Designing a minibinder against a SnoaL-like protein

A surface that mixes oily side chains with charged ones poses a chemical problem: a binder must cover the hydrophobic parts without leaving polar groups buried and unpaired. Here that surface belongs to a SnoaL-like domain-containing protein from Gammaproteobacteria, and the binder has 67 residues. All structures and binding outcomes below are computed, with no measurements behind them.

Target sequence: MNTTKCLKTLLLSLFAAASFNSAVAAESTNTLAIQDAVEINNPTLWPKPANPVAKGSEQSSALKVVQGFFAAYGAGDMETLKQYVAEDVEWHIPGRHKLAGTKRGIDEFVGFFNQLGKAGFKAEVMILAANDTYVIDAHRGWSTAEGEQIDVNWVLLYQIKDGKIQRVQNFSGDLYRSDAFFNHFFAE

Starting binder: GDFMYFYEFDDEQIQQAADQAEQAIRDGALDADDRPLVAVTLKMMAKQTDDPELRARPERLVAELRS

The two are predicted to dock like this:
């Protein structure tokens, strides 16, 4: 039994479990309807894929590190999170809002993500791609909170060093929109 | 909850993931380096269901992975 091949199938299945139960992306009138001012942030333009892992990335050890971070953070498992995230991690949040800047160390960036959770922030990954050192995720990010709205795409560039996330640069699909949201929601 | 999830799962997906993880454990298909990743993924999935029996199954598999 090829253990590496079996595990990659399992991990792809764990993350692609939504793909077996997800409907095929709704048919769109993509080419025929698009000539008016279609807002690029309309989420119906960005259907969730069956499998967000890019072809050729399935066996990447760097990708496994980012997936481990996703799972550890989502499980609230801070001890396991330290296995995938460097103690001196640098996690950049773009913009000029109150929460912008580079979070340094695990406690600071977890604090930022906990504030996103309080704002009802959600994410859906569209693509995960990796080489030996870098991982890119592109995801739709939106808030369910009342008031100032945000629903834009985000891209994150992860640098993997010594089997851990060492550095992340975060790119907002609409920096003015995200500035307005964070300044409004966290004004106090 | 108050957490931002990077990947959301429904009960059917959690059941399928538990089935696949159990098979991989039974077949001896997980090397030592991958067992922590599978375990923490199952923990994340368990937090996304309100069904106590479906939640308990991933938790038992996590305990098995750590033994």
């Amino acid at each position: 039994m090829n253990t590496t091949k079996c595990l990659k199938t399992l991990l792809l299945s764990l993350f692609a479990a939504a793909s077996f139960n997800s409907a095929v992306a709704a048919e769109s009138t993509n080419t025929l309807a698009i000539q008016d001012a279609v807002e690029i942030n309309n989420p119906t333009l960005w259907p969730k894929p069956a499998n967000p892992v890019a072809k050729g990335s399935e066996q990447s050890s760097a990708l496994k590190v980012v997936q481990g971070f996703f799972a550890a953070y989502g499980a609230g498992d801070m001890e396991t999170l330290k296995q995938y995230v460097a103690e001196d991690v640098e996690w950049h949040i773009p913009g000029r809002h109150k929460l912008a800047g580079t979070k340094r160390g695990i406690d600071e960036f977890v604090g930022f993500f906990n504030q996103l959770g309080k704002a009802g922030f959600k994410a859906e990954v569209m693509i995960l791609a990796a080489n030996d050192t870098y991982v890119i995720d592109a995801h739709r990010g939106w808030s369910t909170a009342e008031g100032e709205q945000i629903d834009v795409n985000w891209v994150l560039l992860y640098q993997i060093k010594d089997g851990k996330i060492q550095r992340v640069q975060n790119f907002s699909g609409d920096l003015y929109r995200s500035d307005a949201f964070f300044n409004h929601f966290f004004a106090e | 909850g108050d957490f931002m999830y990077f990947y959301e799962f429904d009960d059917e997906q959690i059941q399928q993931a538990a089935d696949q993880a159990e098979q991989a454990i039974r077949d001896g298909a997980l090397d030592a380096d991958d067992r922590p990743l599978v375990a923490v993924t199952l923990k994340m999935m368990a937090k996304q269901t309100d069904d106590p029996e479906l939640r308990a199954r991933p938790e038992r598999l996590v305990a098995e992975l750590r033994s």

Each variant mutates the best binder so far, called the reference, and is compared with it.

1. Problem: Binder loop residue Tyr5 rests against target Gly74. What does Tyr5Phe do? Solution: Predicted affinity is essentially unchanged, and the starting design remains the reference. Phenylalanine keeps the Gly74 contact, suggesting that the hydroxyl contributes little.

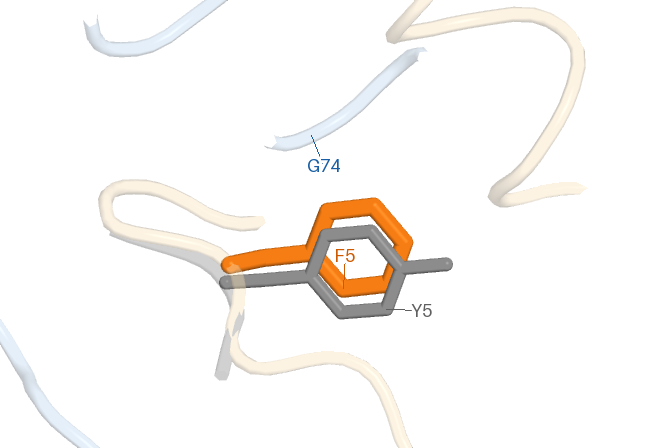
Tyr5Phe beside target Gly74, with the old side chain gray, the new one orange and the target blue. Here and below, any dashes link polar atoms that lie close in one sampled model; the discussion ignores those that don't recur across predictions.

2. Problem: Pro36, in binder helix 2, only grazes target Gln83 and Tyr84. How does Pro36Leu fare? Solution: The modelled interface improves, and this variant becomes the reference. Leucine settles against target Thr80, Gln83 and Tyr84. Its longer reach probably helps, and it may also suit the helix better than proline.

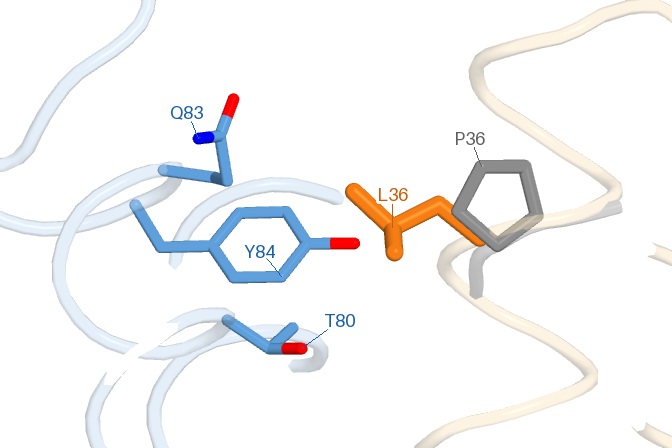
Pro36Leu with target Thr80, Gln83 and Tyr84.

3. Problem: In binder helix 2, Leu37 contacts target Leu11, Lys64 and Gln67, Val38 meets target Leu10, and Lys47 meets target Ala75. What follows from Leu37Gln + Val38Glu + Lys47Leu? Solution: Computed binding goes down sharply, so the reference stands. No reliable binding arrangement emerges, leaving the new contacts unknown. Placing polar groups against the target's leucines is one possible cause.

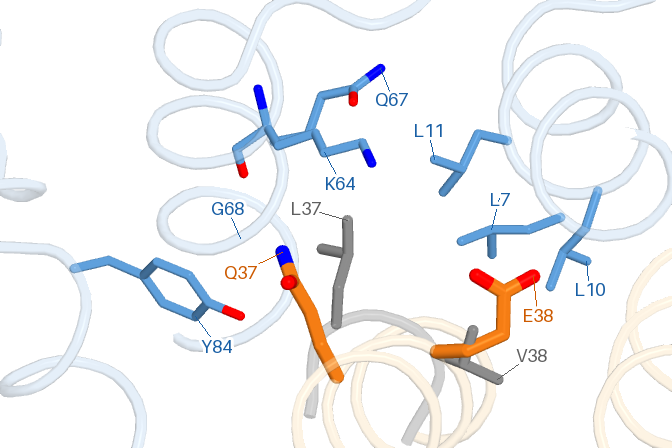
Leu37Gln + Val38Glu superimposed on the reference pose, near target Leu10, Leu11, Lys64 and Gln67.

4. Problem: Starting from those same contacts, what about Leu37Met + Val38Ser + Lys47Asp? Solution: This is a far poorer predicted binder and is dropped. Met37 touches target Gln67 and Gly68 but misses Leu11 and Lys64, Ser38 has no stable partner, and Asp47 hardly reaches target Ala75. Salt bridges from binder Asp34 to target Lys64 and binder Lys43 to target Asp77 also vanish, so both packing and charge pairing probably suffer.

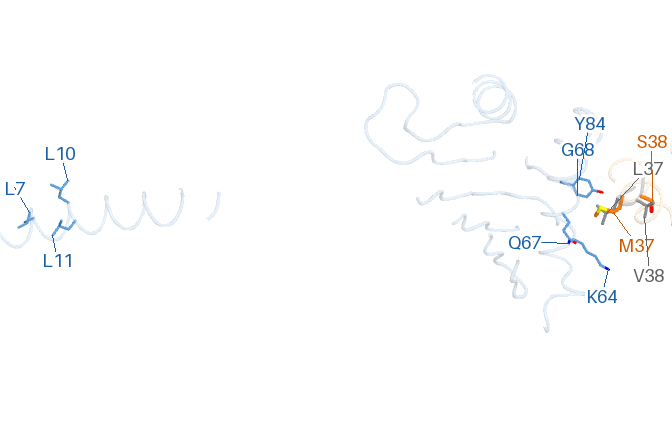
Leu37Met + Val38Ser with target Leu10, Leu11, Lys64, Gln67 and Gly68.

5. Problem: In the binder loop, Phe6 contacts target Phe70, Phe113 and Ala123, and Glu8 forms a salt bridge with target Lys122. Asp27 in helix 1 skims the target's N-terminus. What does Phe6Met + Glu8His + Asp27Ser do? Solution: Computed binding holds roughly level, and the reference stays. Met6 and Ser27 lack lasting contacts, while His8 brushes target Ala17 and Ala18. The contacts do not explain why these losses cost so little.

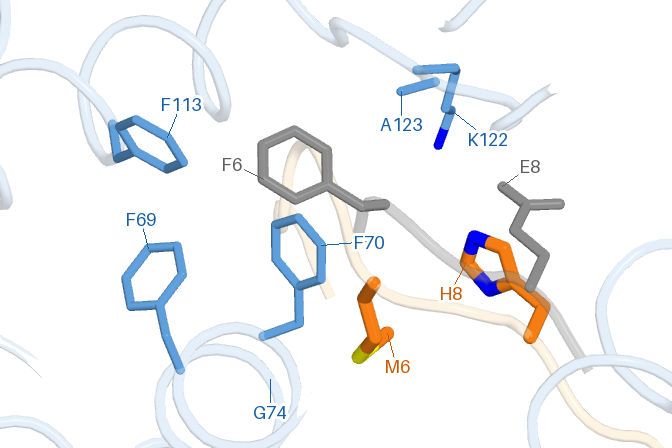
Phe6Met + Glu8His with target Phe70, Phe113, Lys122 and Ala123.

6. Problem: In binder helix 1, Gln13 grazes target Ala17 and Gln20 meets target Thr9 and Leu10. Met44 in helix 2 covers target Ala71, Gly74 and Ala75. How does Gln13Val + Gln20Leu + Met44Trp compare? Solution: Predicted affinity is about the same, and nothing is carried forward. Val13 brushes target Leu14, Leu20 keeps Leu10, and Trp44 adds target Phe70. Binder Tyr5 and Tyr7 lose target Gly74 and Phe70 respectively, so gains and losses may cancel.

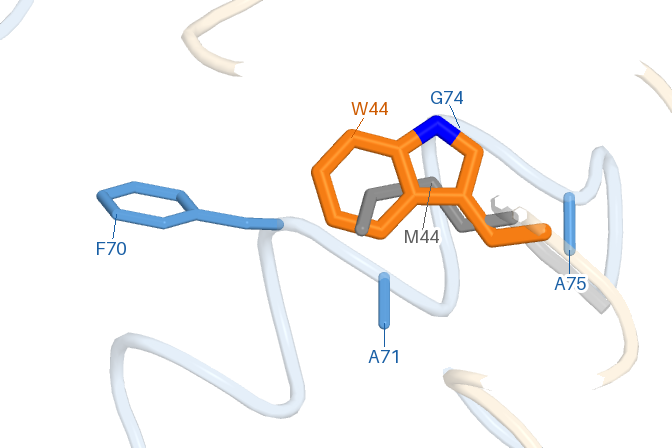
Met44Trp with target Phe70, Ala71, Gly74 and Ala75.

7. Problem: Along binder helix 2, Val40 touches target Ala71, Ala72 and Thr80, Thr41 touches target Leu14, and Met44 lies as before. What comes of Val40Leu + Thr41Ile + Met44Tyr? Solution: The modelled interface deteriorates badly, and the reference is retained. Leu40 adds target Asp77 and Tyr84, but Ile41 loses Leu14 and Tyr44 keeps only Gly74. The combined bulk may stop the helix from seating closely over the target's alanines.

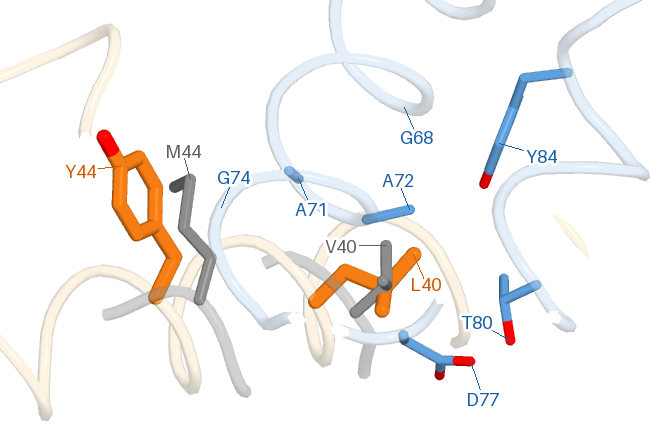
Val40Leu + Met44Tyr with target Ala71, Ala72, Gly74, Asp77 and Thr80.

8. Problem: Binder Tyr5 meets target Gly74, Gln20 meets target Thr9 and Leu10, and Leu37 meets target Leu11, Lys64 and Gln67. What about Tyr5Glu + Gln20Leu + Leu37Phe? Solution: The combination is predicted to impair binding and is set aside. Glu5 forms a salt bridge with target Lys122, Leu20 touches target Leu7 and Leu10, and Phe37 trades Leu11 for target Leu12 and Gly68. Binder Met4 loses target Phe113, so disturbed packing may outweigh the new charge pair.

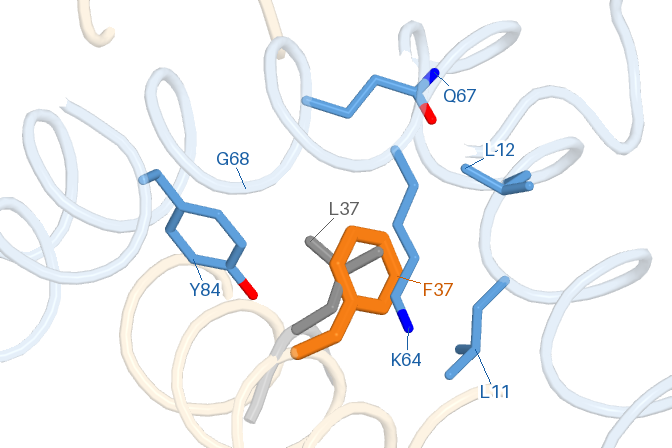
Leu37Phe with target Leu11, Leu12, Lys64, Gln67 and Gly68.

9. Problem: Binder loop residues Glu8, Phe9 and Ala29 engage target Lys122, Leu14 and Thr3 respectively. What is the effect of Glu8Thr + Phe9Tyr + Ala29Ser? Solution: Predicted affinity increases, and all three mutations enter the reference. Thr8 exchanges the salt bridge for hydrogen bonds with target Glu124 and the Ala18 backbone. Tyr9 stays against Leu14 and hydrogen-bonds to its backbone, while Ser29 keeps Thr3. The added bonds plausibly steady the loop, though no mutation can be credited alone.

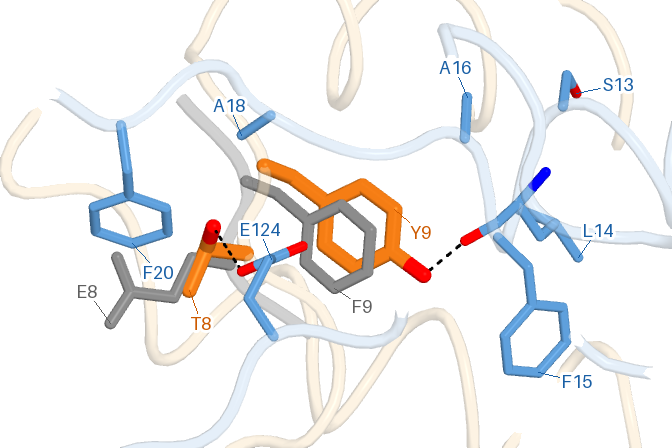
Glu8Thr + Phe9Tyr with target Leu14, Ala18 and Glu124.

10. Problem: Binder loop residue Asp10 skims target Ala18, Gln20 touches target Leu10 and hydrogen-bonds to Ser13, and Leu36 lies on target Thr80, Gln83 and Tyr84. How does Asp10Gly + Gln20Tyr + Leu36Phe fare? Solution: Predicted affinity decreases steeply, leaving the reference in place. Gly10 has no stable contact, Tyr20 touches Leu10 and Ser13 without the hydrogen bond, and Phe36 keeps leucine's partners. Such modest contact changes do not account for so large a drop.

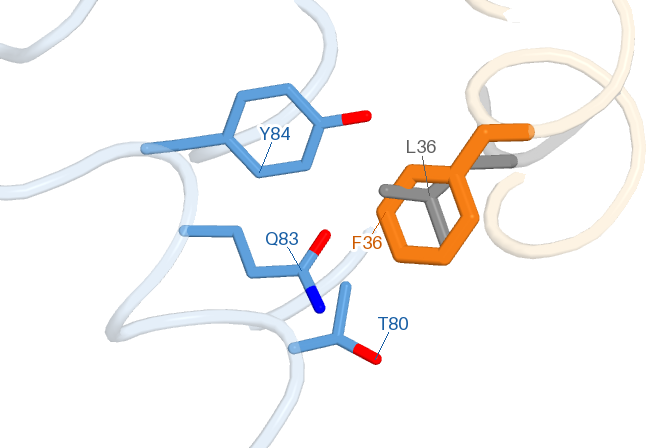
Leu36Phe with target Thr80, Gln83 and Tyr84.

11. Problem: Binder loop residue Met4 sits among target Phe113, Leu116 and Phe121, Tyr5 meets target Gly74, and Gln13 grazes target Ala16 to Ala18. What does Met4Phe + Tyr5Phe + Gln13Glu do? Solution: Computed binding goes up, giving a new reference. Phe4 contacts target Tyr73, Phe113, Leu116 and Ala123, and Phe5 keeps Gly74. Glu13 just reaches target Lys48, which binder Tyr7 now also contacts. A ring at position 4 plausibly suits its aromatic neighbours, but its contribution is not isolated.

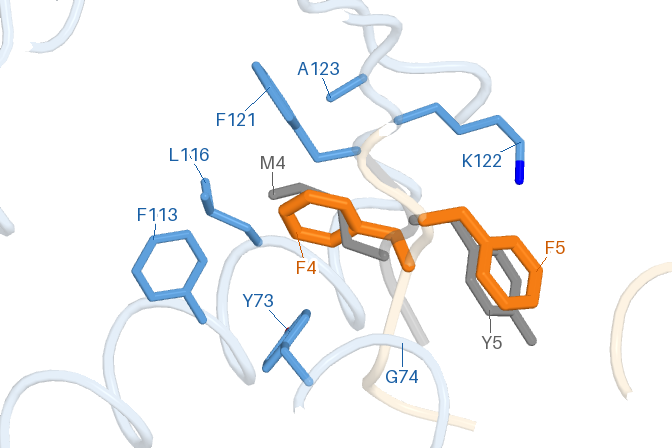
Met4Phe + Tyr5Phe with target Tyr73, Gly74, Phe113, Leu116 and Ala123.

12. Problem: Binder Thr8 now hydrogen-bonds to target Lys48 and Glu124, Glu13 brushes that lysine, and Leu36 lies on target Thr80, Gln83 and Tyr84. What follows from Thr8Gln + Glu13Gln + Leu36Met? Solution: The variant is a poorer predicted binder and is not kept. The pose shifts, with Gln13 meeting target Ala18 and Met36 keeping leucine's partners. Gln8 retains its backbone hydrogen bonds, but its side chain bonds to the backbone of target Ala123 instead. It may be too long to reproduce threonine's network.

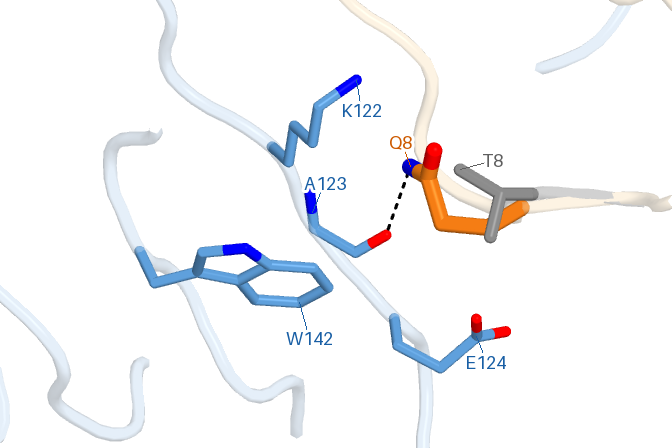
Thr8Gln, with the reference superimposed on the new pose, near target Lys122, Ala123 and Glu124.

13. Problem: Binder loop residue Tyr7 touches target Lys48 and Pro52 and hydrogen-bonds to the backbone of target Pro49 and Ala50. Binder Asp27 and Pro58, in helices 1 and 3, have no lasting target contact. What about Tyr7Met + Asp27Glu + Pro58Val? Solution: This set is predicted to improve binding and is carried forward. Met7 nestles against target Pro52, Phe70 and Val125, while Glu27 and Val58 remain off the interface. A flexible nonpolar chain may suit that patch, although removing a helical proline could also help.

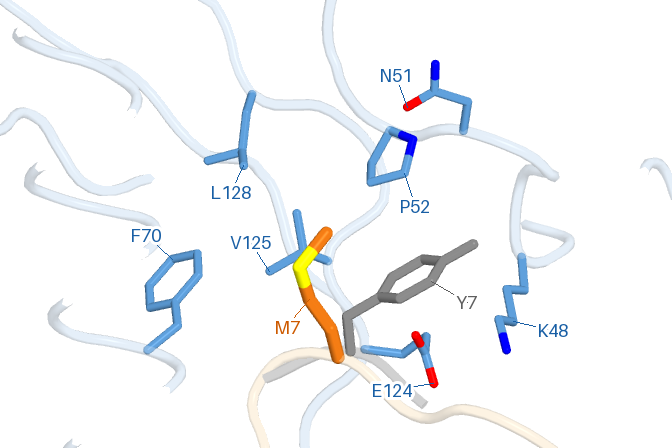
Tyr7Met with target Lys48, Pro52, Phe70 and Val125.

14. Problem: Binder Ala24 in helix 1 and Val38 currently lack stable target contacts, while Val40 meets target Ala71, Ala72 and Thr80. How does Ala24Tyr + Val38Leu + Val40Met compare? Solution: The modelled interface deteriorates, and the reference holds. Tyr24 reaches target Cys6 and Leu10, Leu38 also meets Leu10, and Met40 adds target Asp77. However, the binder shifts and its Leu36 loses target Gln83, suggesting that the extra contacts come at the expense of fit.

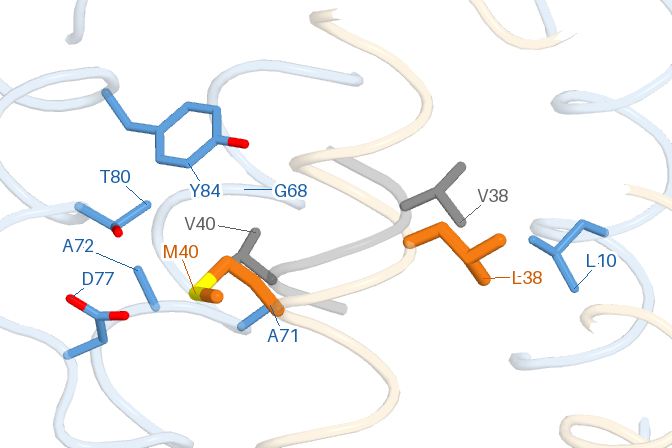
Val38Leu + Val40Met with target Leu10, Ala71, Ala72, Asp77 and Thr80.

15. Problem: Binder Phe4 sits among target Tyr73, Phe113, Leu116, Phe121 and Ala123, Phe5 meets target Gly74, and binder Ala17 in helix 1 has no steady partner. What does Phe4Trp + Phe5Met + Ala17Gln do? Solution: Computed binding goes down, so the mutations are discarded. Trp4 trades Tyr73 for target Lys122, Met5 keeps Gly74, and Gln17 stays unengaged. The pose moves and binder Phe6 loses its backbone hydrogen bond with target Val125, perhaps because the larger indole displaces the loop.

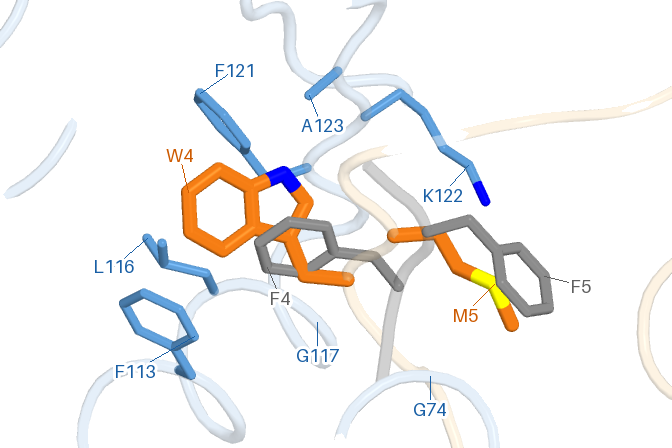
Phe4Trp + Phe5Met with target Gly74, Phe113, Leu116, Phe121 and Lys122.

The best design is variant 13, a far better predicted binder than the start, with a confidently modelled interface. It carries Met4Phe + Tyr5Phe + Tyr7Met + Glu8Thr + Phe9Tyr + Gln13Glu + Asp27Glu + Ala29Ser + Pro36Leu + Pro58Val.

Final binder: GDFFFFMTYDDEEIQQAADQAEQAIREGSLDADDRLLVAVTLKMMAKQTDDPELRARVERLVAELRS

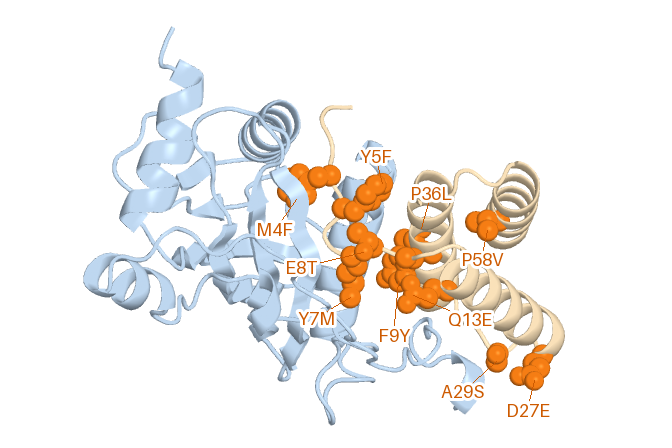
The final complex, with the target pale blue, the binder pale orange and the mutated side chains as orange spheres.

What does this target want from a binder? The predictions favor a hydrophobic loop edged with polar contacts. Binder Phe4 occupies the patch around target Tyr73 and Phe113, while binder Phe6 and Met7 cover target Phe70 and Val125. Binder Thr8 hydrogen-bonds to target Lys48 and Glu124, and binder Glu13 pairs with that lysine.

On binder helix 2, they favor leucines at 36 and 37, with compact Val40 and flexible Met44 over the target's alanines. Salt bridges flank this packing, from binder Asp34 to target Lys64 and from binder Lys43 and Arg66 (helix 3) to target Asp77. They disfavor polar replacements at 37 and 38, extra bulk at 36, 37 or 40, glutamine at 8 and tryptophan at 4, although each of these warnings rests on mutations made in combination.